Student: The target is a PapB/FocB family fimbrial expression transcriptional regulator from Shewanella.

Target sequence: MKTLVQGCESAQQIEILLKLTGISSDNIKNALRAYLVEGFPASRCYARYEVTQQHFSRALINLNHKAELLIQLVKLKEQHSEQMDAKVKAAFDAYMSHPFFKEGKEKS

Starting nanobody, numbered sequentially along the chain: QVQLVESGGGLVQAGGSLRLSCAASGFTFRILKVAWYRQAPGKEREWVAAINGEDGSLKYADSVKGRFTISRDNAKNTVYLQMNSLKPEDTAVYYCYVFSYEEYWGQGTQVTVSA

Structure prediction before any mutation:
Amino acid sequence: MKTLVQGCESAQQIEILLKLTGISSDNIKNALRAYLVEGFPASRCYARYEVTQQHFSRALINLNHKAELLIQLVKLKEQHSEQMDAKVKAAFDAYMSHPFFKEGKEKS
Amino acid sequence: QVQLVESGGGLVQAGGSLRLSCAASGFTFRILKVAWYRQAPGKEREWVAAINGEDGSLKYADSVKGRFTISRDNAKNTVYLQMNSLKPEDTAVYYCYVFSYEEYWGQGTQVTVSA
């Protein structure tokens, strides 16, 4: 599933992803940065940095796989945070509905 | 149901302007990345402009720099592409692209620039 988008990616996030892939070629890394962060066309990226289209495509697939796994984790954390907020609100509403507190929320 | 609806396309003479809108609705999660693409007849779809996901900086294809402006209104969940100084080579179907943990594409809006 495509997760990385031409010209939409932050340099800092791409550096983290590159470490996860273990890509060592500076030419491949620079081609990926030019494509994902700066938005240059793919053909220009792999020509500029003298890498084959095949090698660039495989590296991009590898990097995207790591991004997909990370974004799935971020999505799960977002869902958990929303569930916790909903639980806190429900508990507060139930507490404020209790007869003991029907006089209001004042006081502390 | 997730929907992206582009509007604002049409016929315009060279040197003219158009503003494309992409109204986003039905998303459960935050919109994380936005871009515009275009596809001319017989050509592959090409990237036009994007908003950088971390710092909000704007990126443009060389062919449109200085003429097009991408923007986003988070309150309206709408993405815009202001197109100035239009040229016949800008003729294409323009697609709104959104990433919100999955990718989403609009159905496209036709832009035709006559000489």

All structures and effects here come from a model's predictions of the interface, not from measurement.

What does F29N/D55N/Y101F do to the binder in the first trial?

Tutor: The modelled interface improves, making this the baseline. Binder F101 still lies against target I71 and K75, but gives up tyrosine's contacts with V74 and E78, including a hydrogen bond. Binder N29 only grazes target K75, where F29 covered K75, E78 and Q79, and binder position 55 makes no lasting contact either way. Framework residues Y37 and W105 now reach target K2, which may offset the losses, though no single edit can be credited.

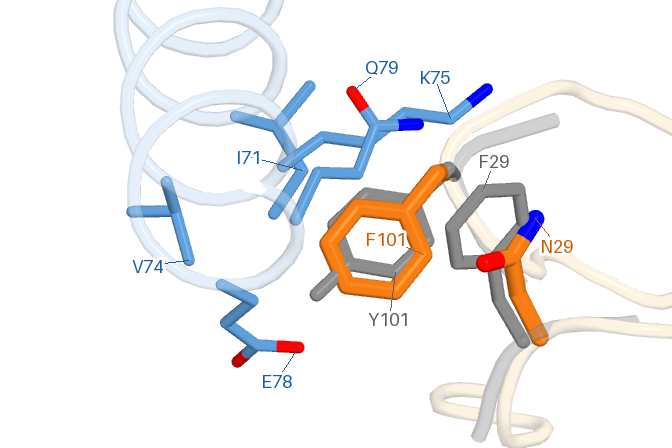
Y101F and F29N near target I71, K75 and E78, with old side chains gray, new ones orange and target residues blue. Here and below, any dashes link polar atoms that lie close in one sampled model; the text follows the consensus of the predictions, so the two can differ.

Student: What about V34L/G53V?

Tutor: The pair is predicted to be helpful and is carried forward. Neither new residue holds onto the target, and binder G53's backbone hydrogen bond with target C8 disappears. Binder N52 switches its hydrogen bond from the backbone of target E9 to that of C8, while binder W47 settles against target G7. The benefit may come from reseating the loop.

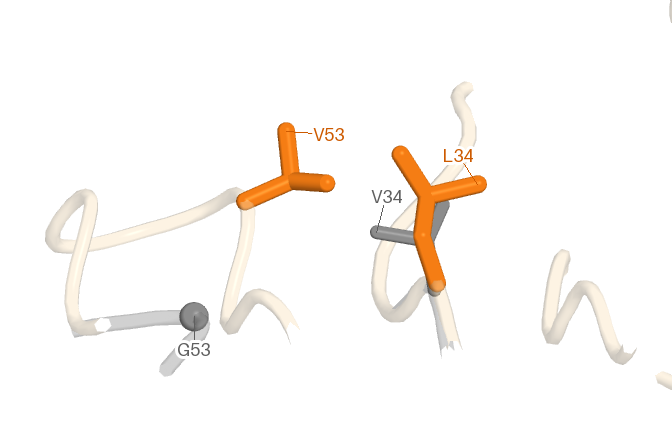
G53V and V34L, with the old binder laid onto the new pose.

Student: And A35V/Y97I?

Tutor: The modelled interface deteriorates sharply, leaving no reliable placement for the binder. In the baseline, binder Y97 rests on target K2 and V5 and hydrogen-bonds to the K2 backbone, while binder A35 brushes V5. Losing the ring or crowding that spot could be responsible.

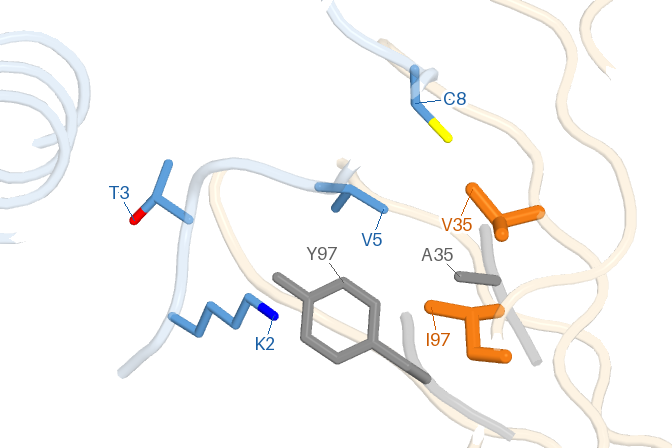
Y97I and A35V beside target K2, T3, V5 and C8.

Student: How does E54Q/E102V fare?

Tutor: It is predicted to be very harmful, and the binding arrangement becomes uncertain. Binder E54 normally hydrogen-bonds to target Q13, and binder E102 lies against target M1. Both edits remove negative charge, but their effects cannot be separated.

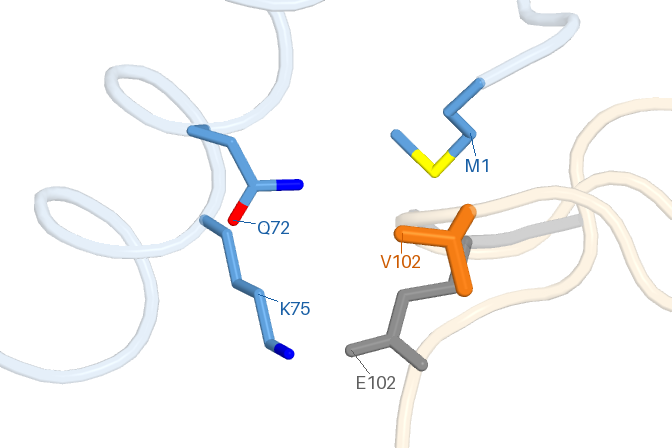
E102V near target M1, Q72 and K75, with the variant laid onto the baseline pose.

Student: What happens with K33N/N52W?

Tutor: The modelled interface deteriorates badly, with no dependable pose. Binder K33 forms a salt bridge with target E9, hydrogen-bonds to the T3 backbone and runs along V5 and C8. Asparagine is uncharged and probably too short for that role, while tryptophan may not fit where binder N52 meets the backbone of target C8.

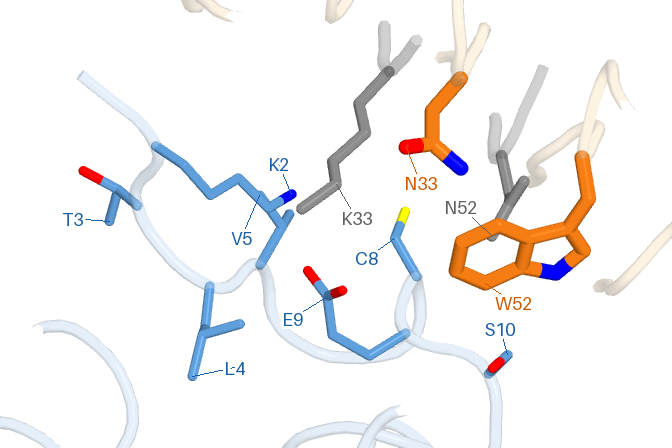
N52W and K33N around target T3, V5, C8 and E9.

Student: What is the effect of I51V/F99L?

Tutor: It is predicted to be strongly harmful, and the complex is no longer well defined. Binder F99 spans target T3 and I71, whereas binder I51 merely skims target C8. That makes the lost ring the likelier cause, though only by inference.

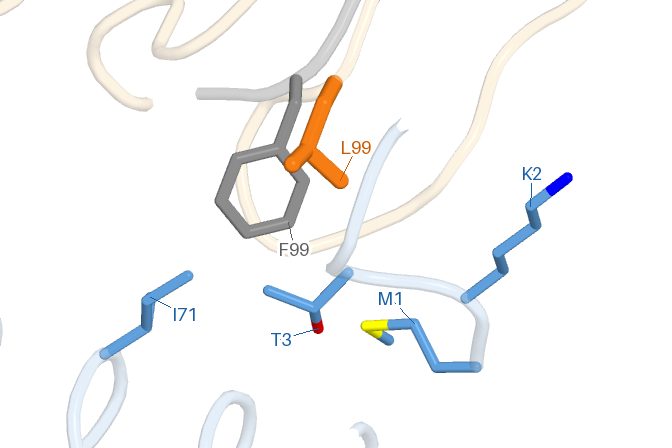
F99L beside target M1, K2, T3 and I71.

Student: And N29F/R30S/Y97I?

Tutor: Again the modelled interface deteriorates greatly, without a convincing pose. Binder position 29 regains its original phenylalanine, but serine cannot replace R30's salt bridge to target E78, and isoleucine removes the ring lying on target K2 and V5. Y97I has now appeared twice with this result, both times alongside other edits.

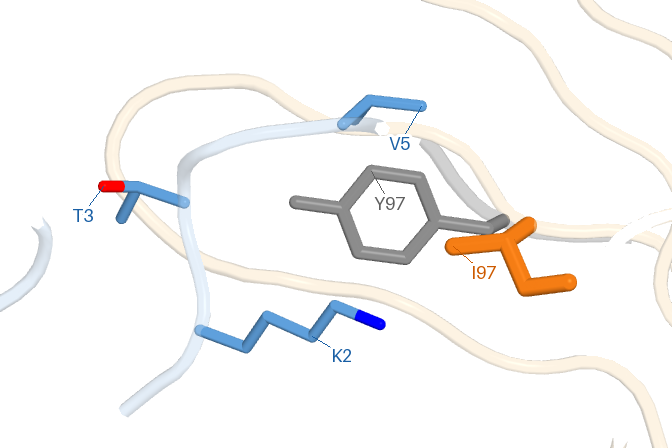
Y97I next to target K2, T3 and V5.

Student: Where does A35I/F99A lead?

Tutor: To a severe deterioration of the modelled interface, with the binder's position unresolved. Alanine is unlikely to fill the space binder F99 occupies between target T3 and I71. Isoleucine also adds bulk where the small binder A35 sits near target V5.

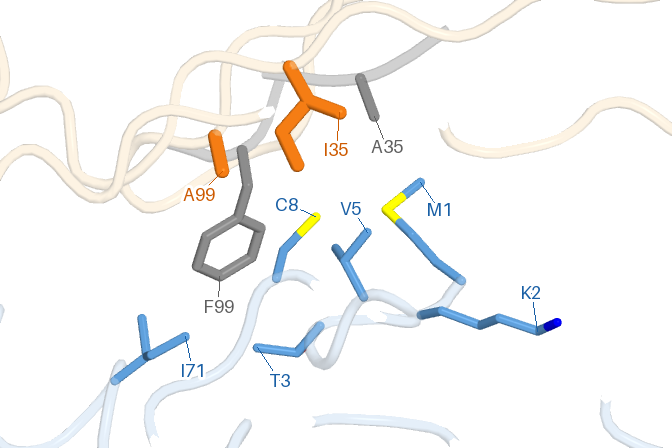
F99A and A35I near target T3, V5, C8 and I71.

Student: How about L58I/Y97F?

Tutor: The modelled interface improves, and both edits join the baseline. Binder F97 keeps its ring against target K2 and V5, although the hydroxyl's bond to the K2 backbone goes, as does binder W105's contact with K2. Binder position 58 has no stable contact before or after. The hydroxyl thus looks dispensable, but the contacts do not explain the gain.

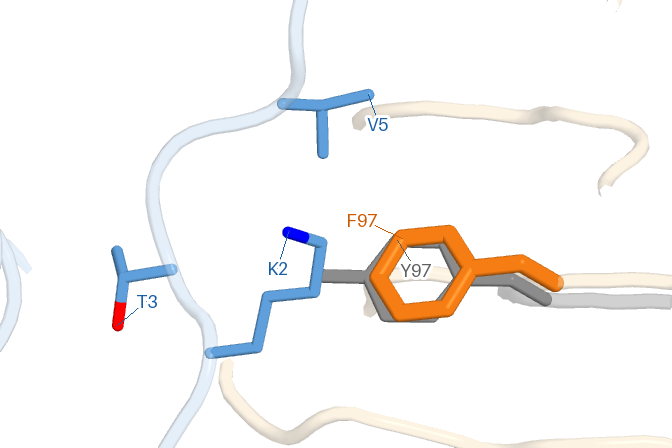
Y97F next to target K2, T3 and V5.

Student: What does I51D/F99W do?

Tutor: It is predicted to be harmful. Binder W99 retains target T3 and I71 and adds a hydrogen bond to the K2 backbone, while binder D51, like isoleucine, hardly reaches target C8. However, binder R30, L32 and K59 lose their respective links to target E78, I71 and V37. The bigger ring or the new charge may shift the binder.

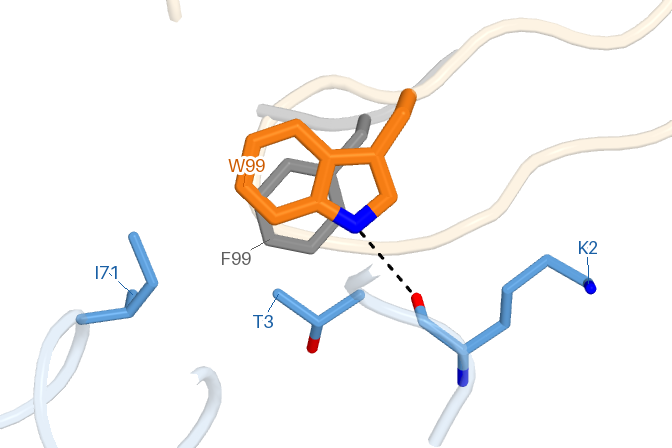
F99W beside target K2, T3 and I71.

Student: And N52Q/E103R?

Tutor: The modelled interface deteriorates markedly. Binder R103 extends glutamate's contacts with target M1 and K2 to T3 and V5, but binder Q52 loses asparagine's hydrogen bond to target C8. Binder K33 also lets go of target T3 and C8, and binder L32 of target I71. Extra contact at the target's N-terminus apparently cannot compensate.

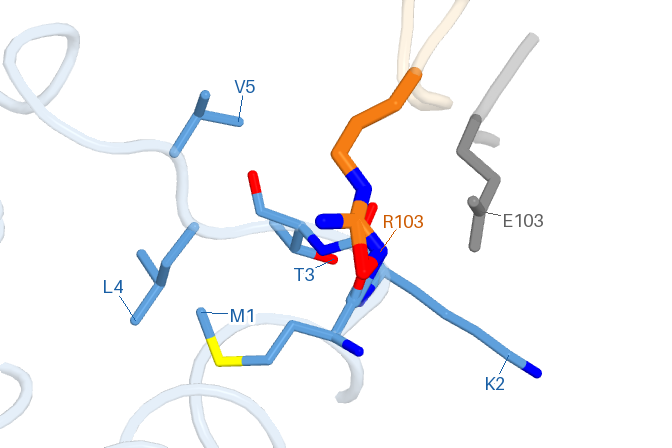
E103R along target M1, K2, T3 and V5.

Student: What comes of R30K/E54T/E103N?

Tutor: Together they are predicted to be very harmful. Binder K30 preserves the salt bridge to target E78, and T54 loses only a marginal contact with target Q13. Binder N103 still touches target K2, but loses M1 and the hydrogen bond to the K2 backbone. Those losses, along with binder L32 leaving target I71, are plausible causes.

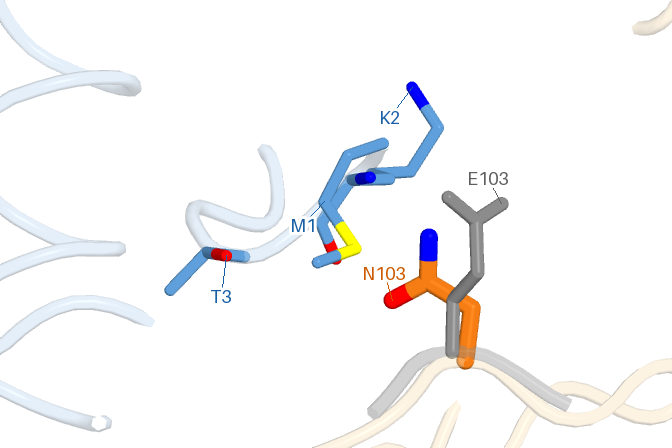
E103N beside target M1, K2 and T3.

Student: How does F99G/E103Y turn out?

Tutor: The modelled interface deteriorates steeply, and no trustworthy arrangement emerges. Glycine removes the side chain bridging target T3 and I71, while tyrosine puts a bulky ring where glutamate fits against target M1 and K2. Either could be disruptive.

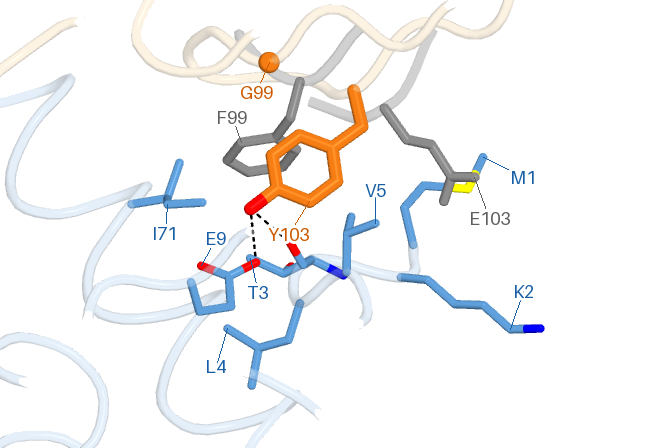
E103Y and F99G around target M1, K2, T3 and I71.

Student: What about F97Y/E103D?

Tutor: This is predicted to be harmful. Binder Y97 recovers its hydrogen bond to the backbone of target K2, and binder D103 keeps glutamate's interactions with target M1 and K2. The contacts offer no explanation, although the result fits a preference for phenylalanine at binder position 97.

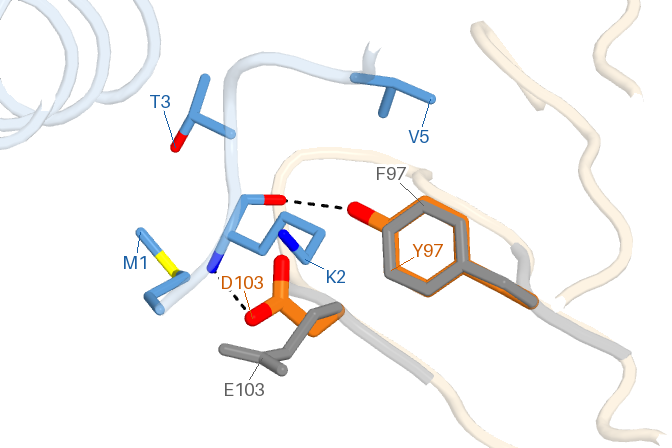
E103D and F97Y near target M1, K2, T3 and V5.

Student: And L32V/N52T/E103R?

Tutor: A large deterioration of the modelled interface follows, leaving the pose in doubt. In the baseline, binder L32 meets target I71, binder N52 bonds to target C8, and binder E103 holds target M1 and K2. Valine and threonine may fall short of their partners, and arginine reverses a charge.

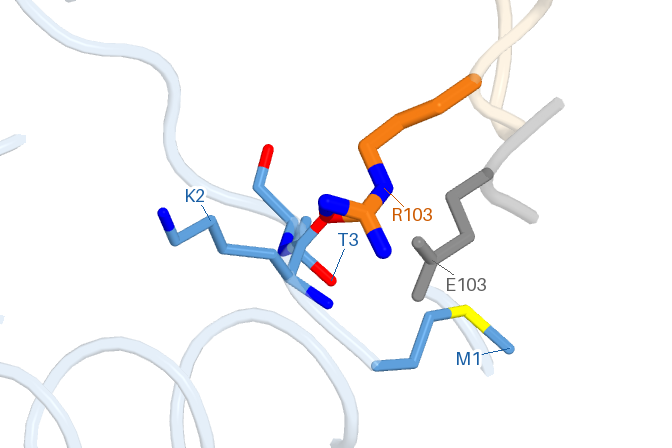
E103R beside target M1, K2 and T3.

Student: What happens with R30H/E103L?

Tutor: It is predicted to be highly harmful, and the binder cannot be placed reliably. Histidine, shorter and mostly neutral, is probably a poor substitute for arginine opposite target E78. Leucine removes the binder's carboxylate near target M1 and K2.

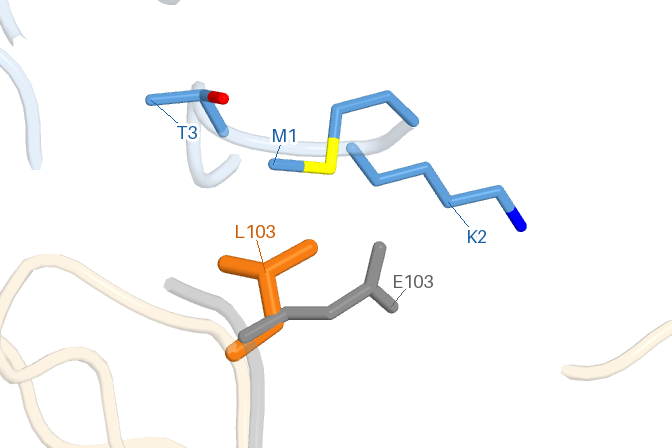
E103L beside target M1, K2 and T3.

Student: How does R30S/F99Y/F101W do?

Tutor: The modelled interface deteriorates substantially. Binder S30 loses the salt bridge to target E78, and binder Y99 keeps target T3 but leaves I71, as does binder L32. Binder W101 gains target V74 but drops a backbone hydrogen bond to Q72. Although binder W105 regains target K2, the altered fit against the target's helix seems to matter more.

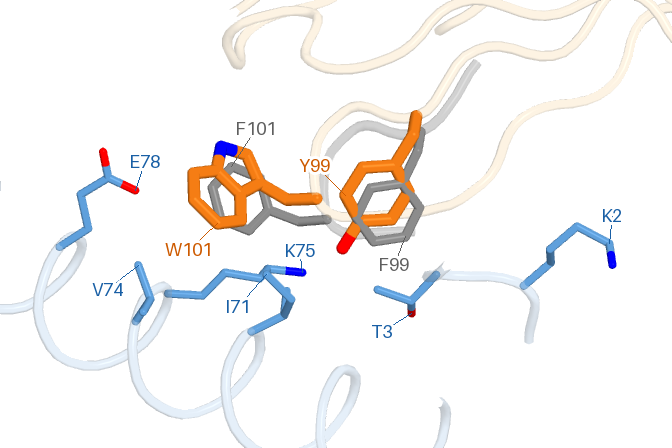
F101W and F99Y near target T3, I71, V74 and K75.

Student: Which design is best overall?

Tutor: The one carrying F29N/V34L/G53V/D55N/L58I/Y97F/Y101F. Its modelled interface improves greatly on the start and is predicted with confidence.

Final sequence: QVQLVESGGGLVQAGGSLRLSCAASGFTNRILKLAWYRQAPGKEREWVAAINVENGSIKYADSVKGRFTISRDNAKNTVYLQMNSLKPEDTAVYYCFVFSFEEYWGQGTQVTVSA

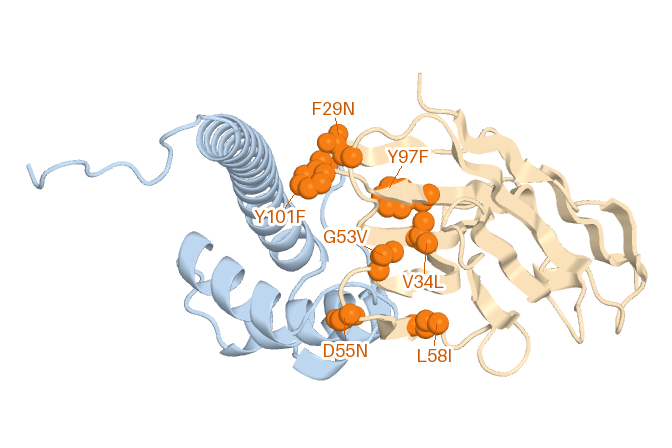
The final complex, with the target pale blue, the binder pale orange and side chains that differ from the start as orange spheres.

Student: So what does this target want from a binder?

Tutor: The predictions favor phenylalanines in CDR3: F97 on target K2 and V5, F99 between target T3 and I71, and F101 on target I71 and K75, with binder L32 also covering I71. Beside them, binder glutamates E102 and E103 meet the target's N-terminus.

Along the target's loop from T3 to E9, they favor side chains that hydrogen-bond to backbone: binder K33 to target T3, W47 to target Q6 and N52 to target C8. Complementary charges complete the site, pairing binder R30, K33, K59 and D62 with target E78, E9, E38 and R44, respectively.

They disfavor replacing binder F99, N52 or E103, removing the ring at 97, enlarging A35, and dropping the positive charge at 30 or 33. Because the edits always come in groups, these preferences are inferences. Avoid judging an edit by its own new contacts alone: several variants gain some, lose others such as binder L32 on target I71, and are predicted to be harmful.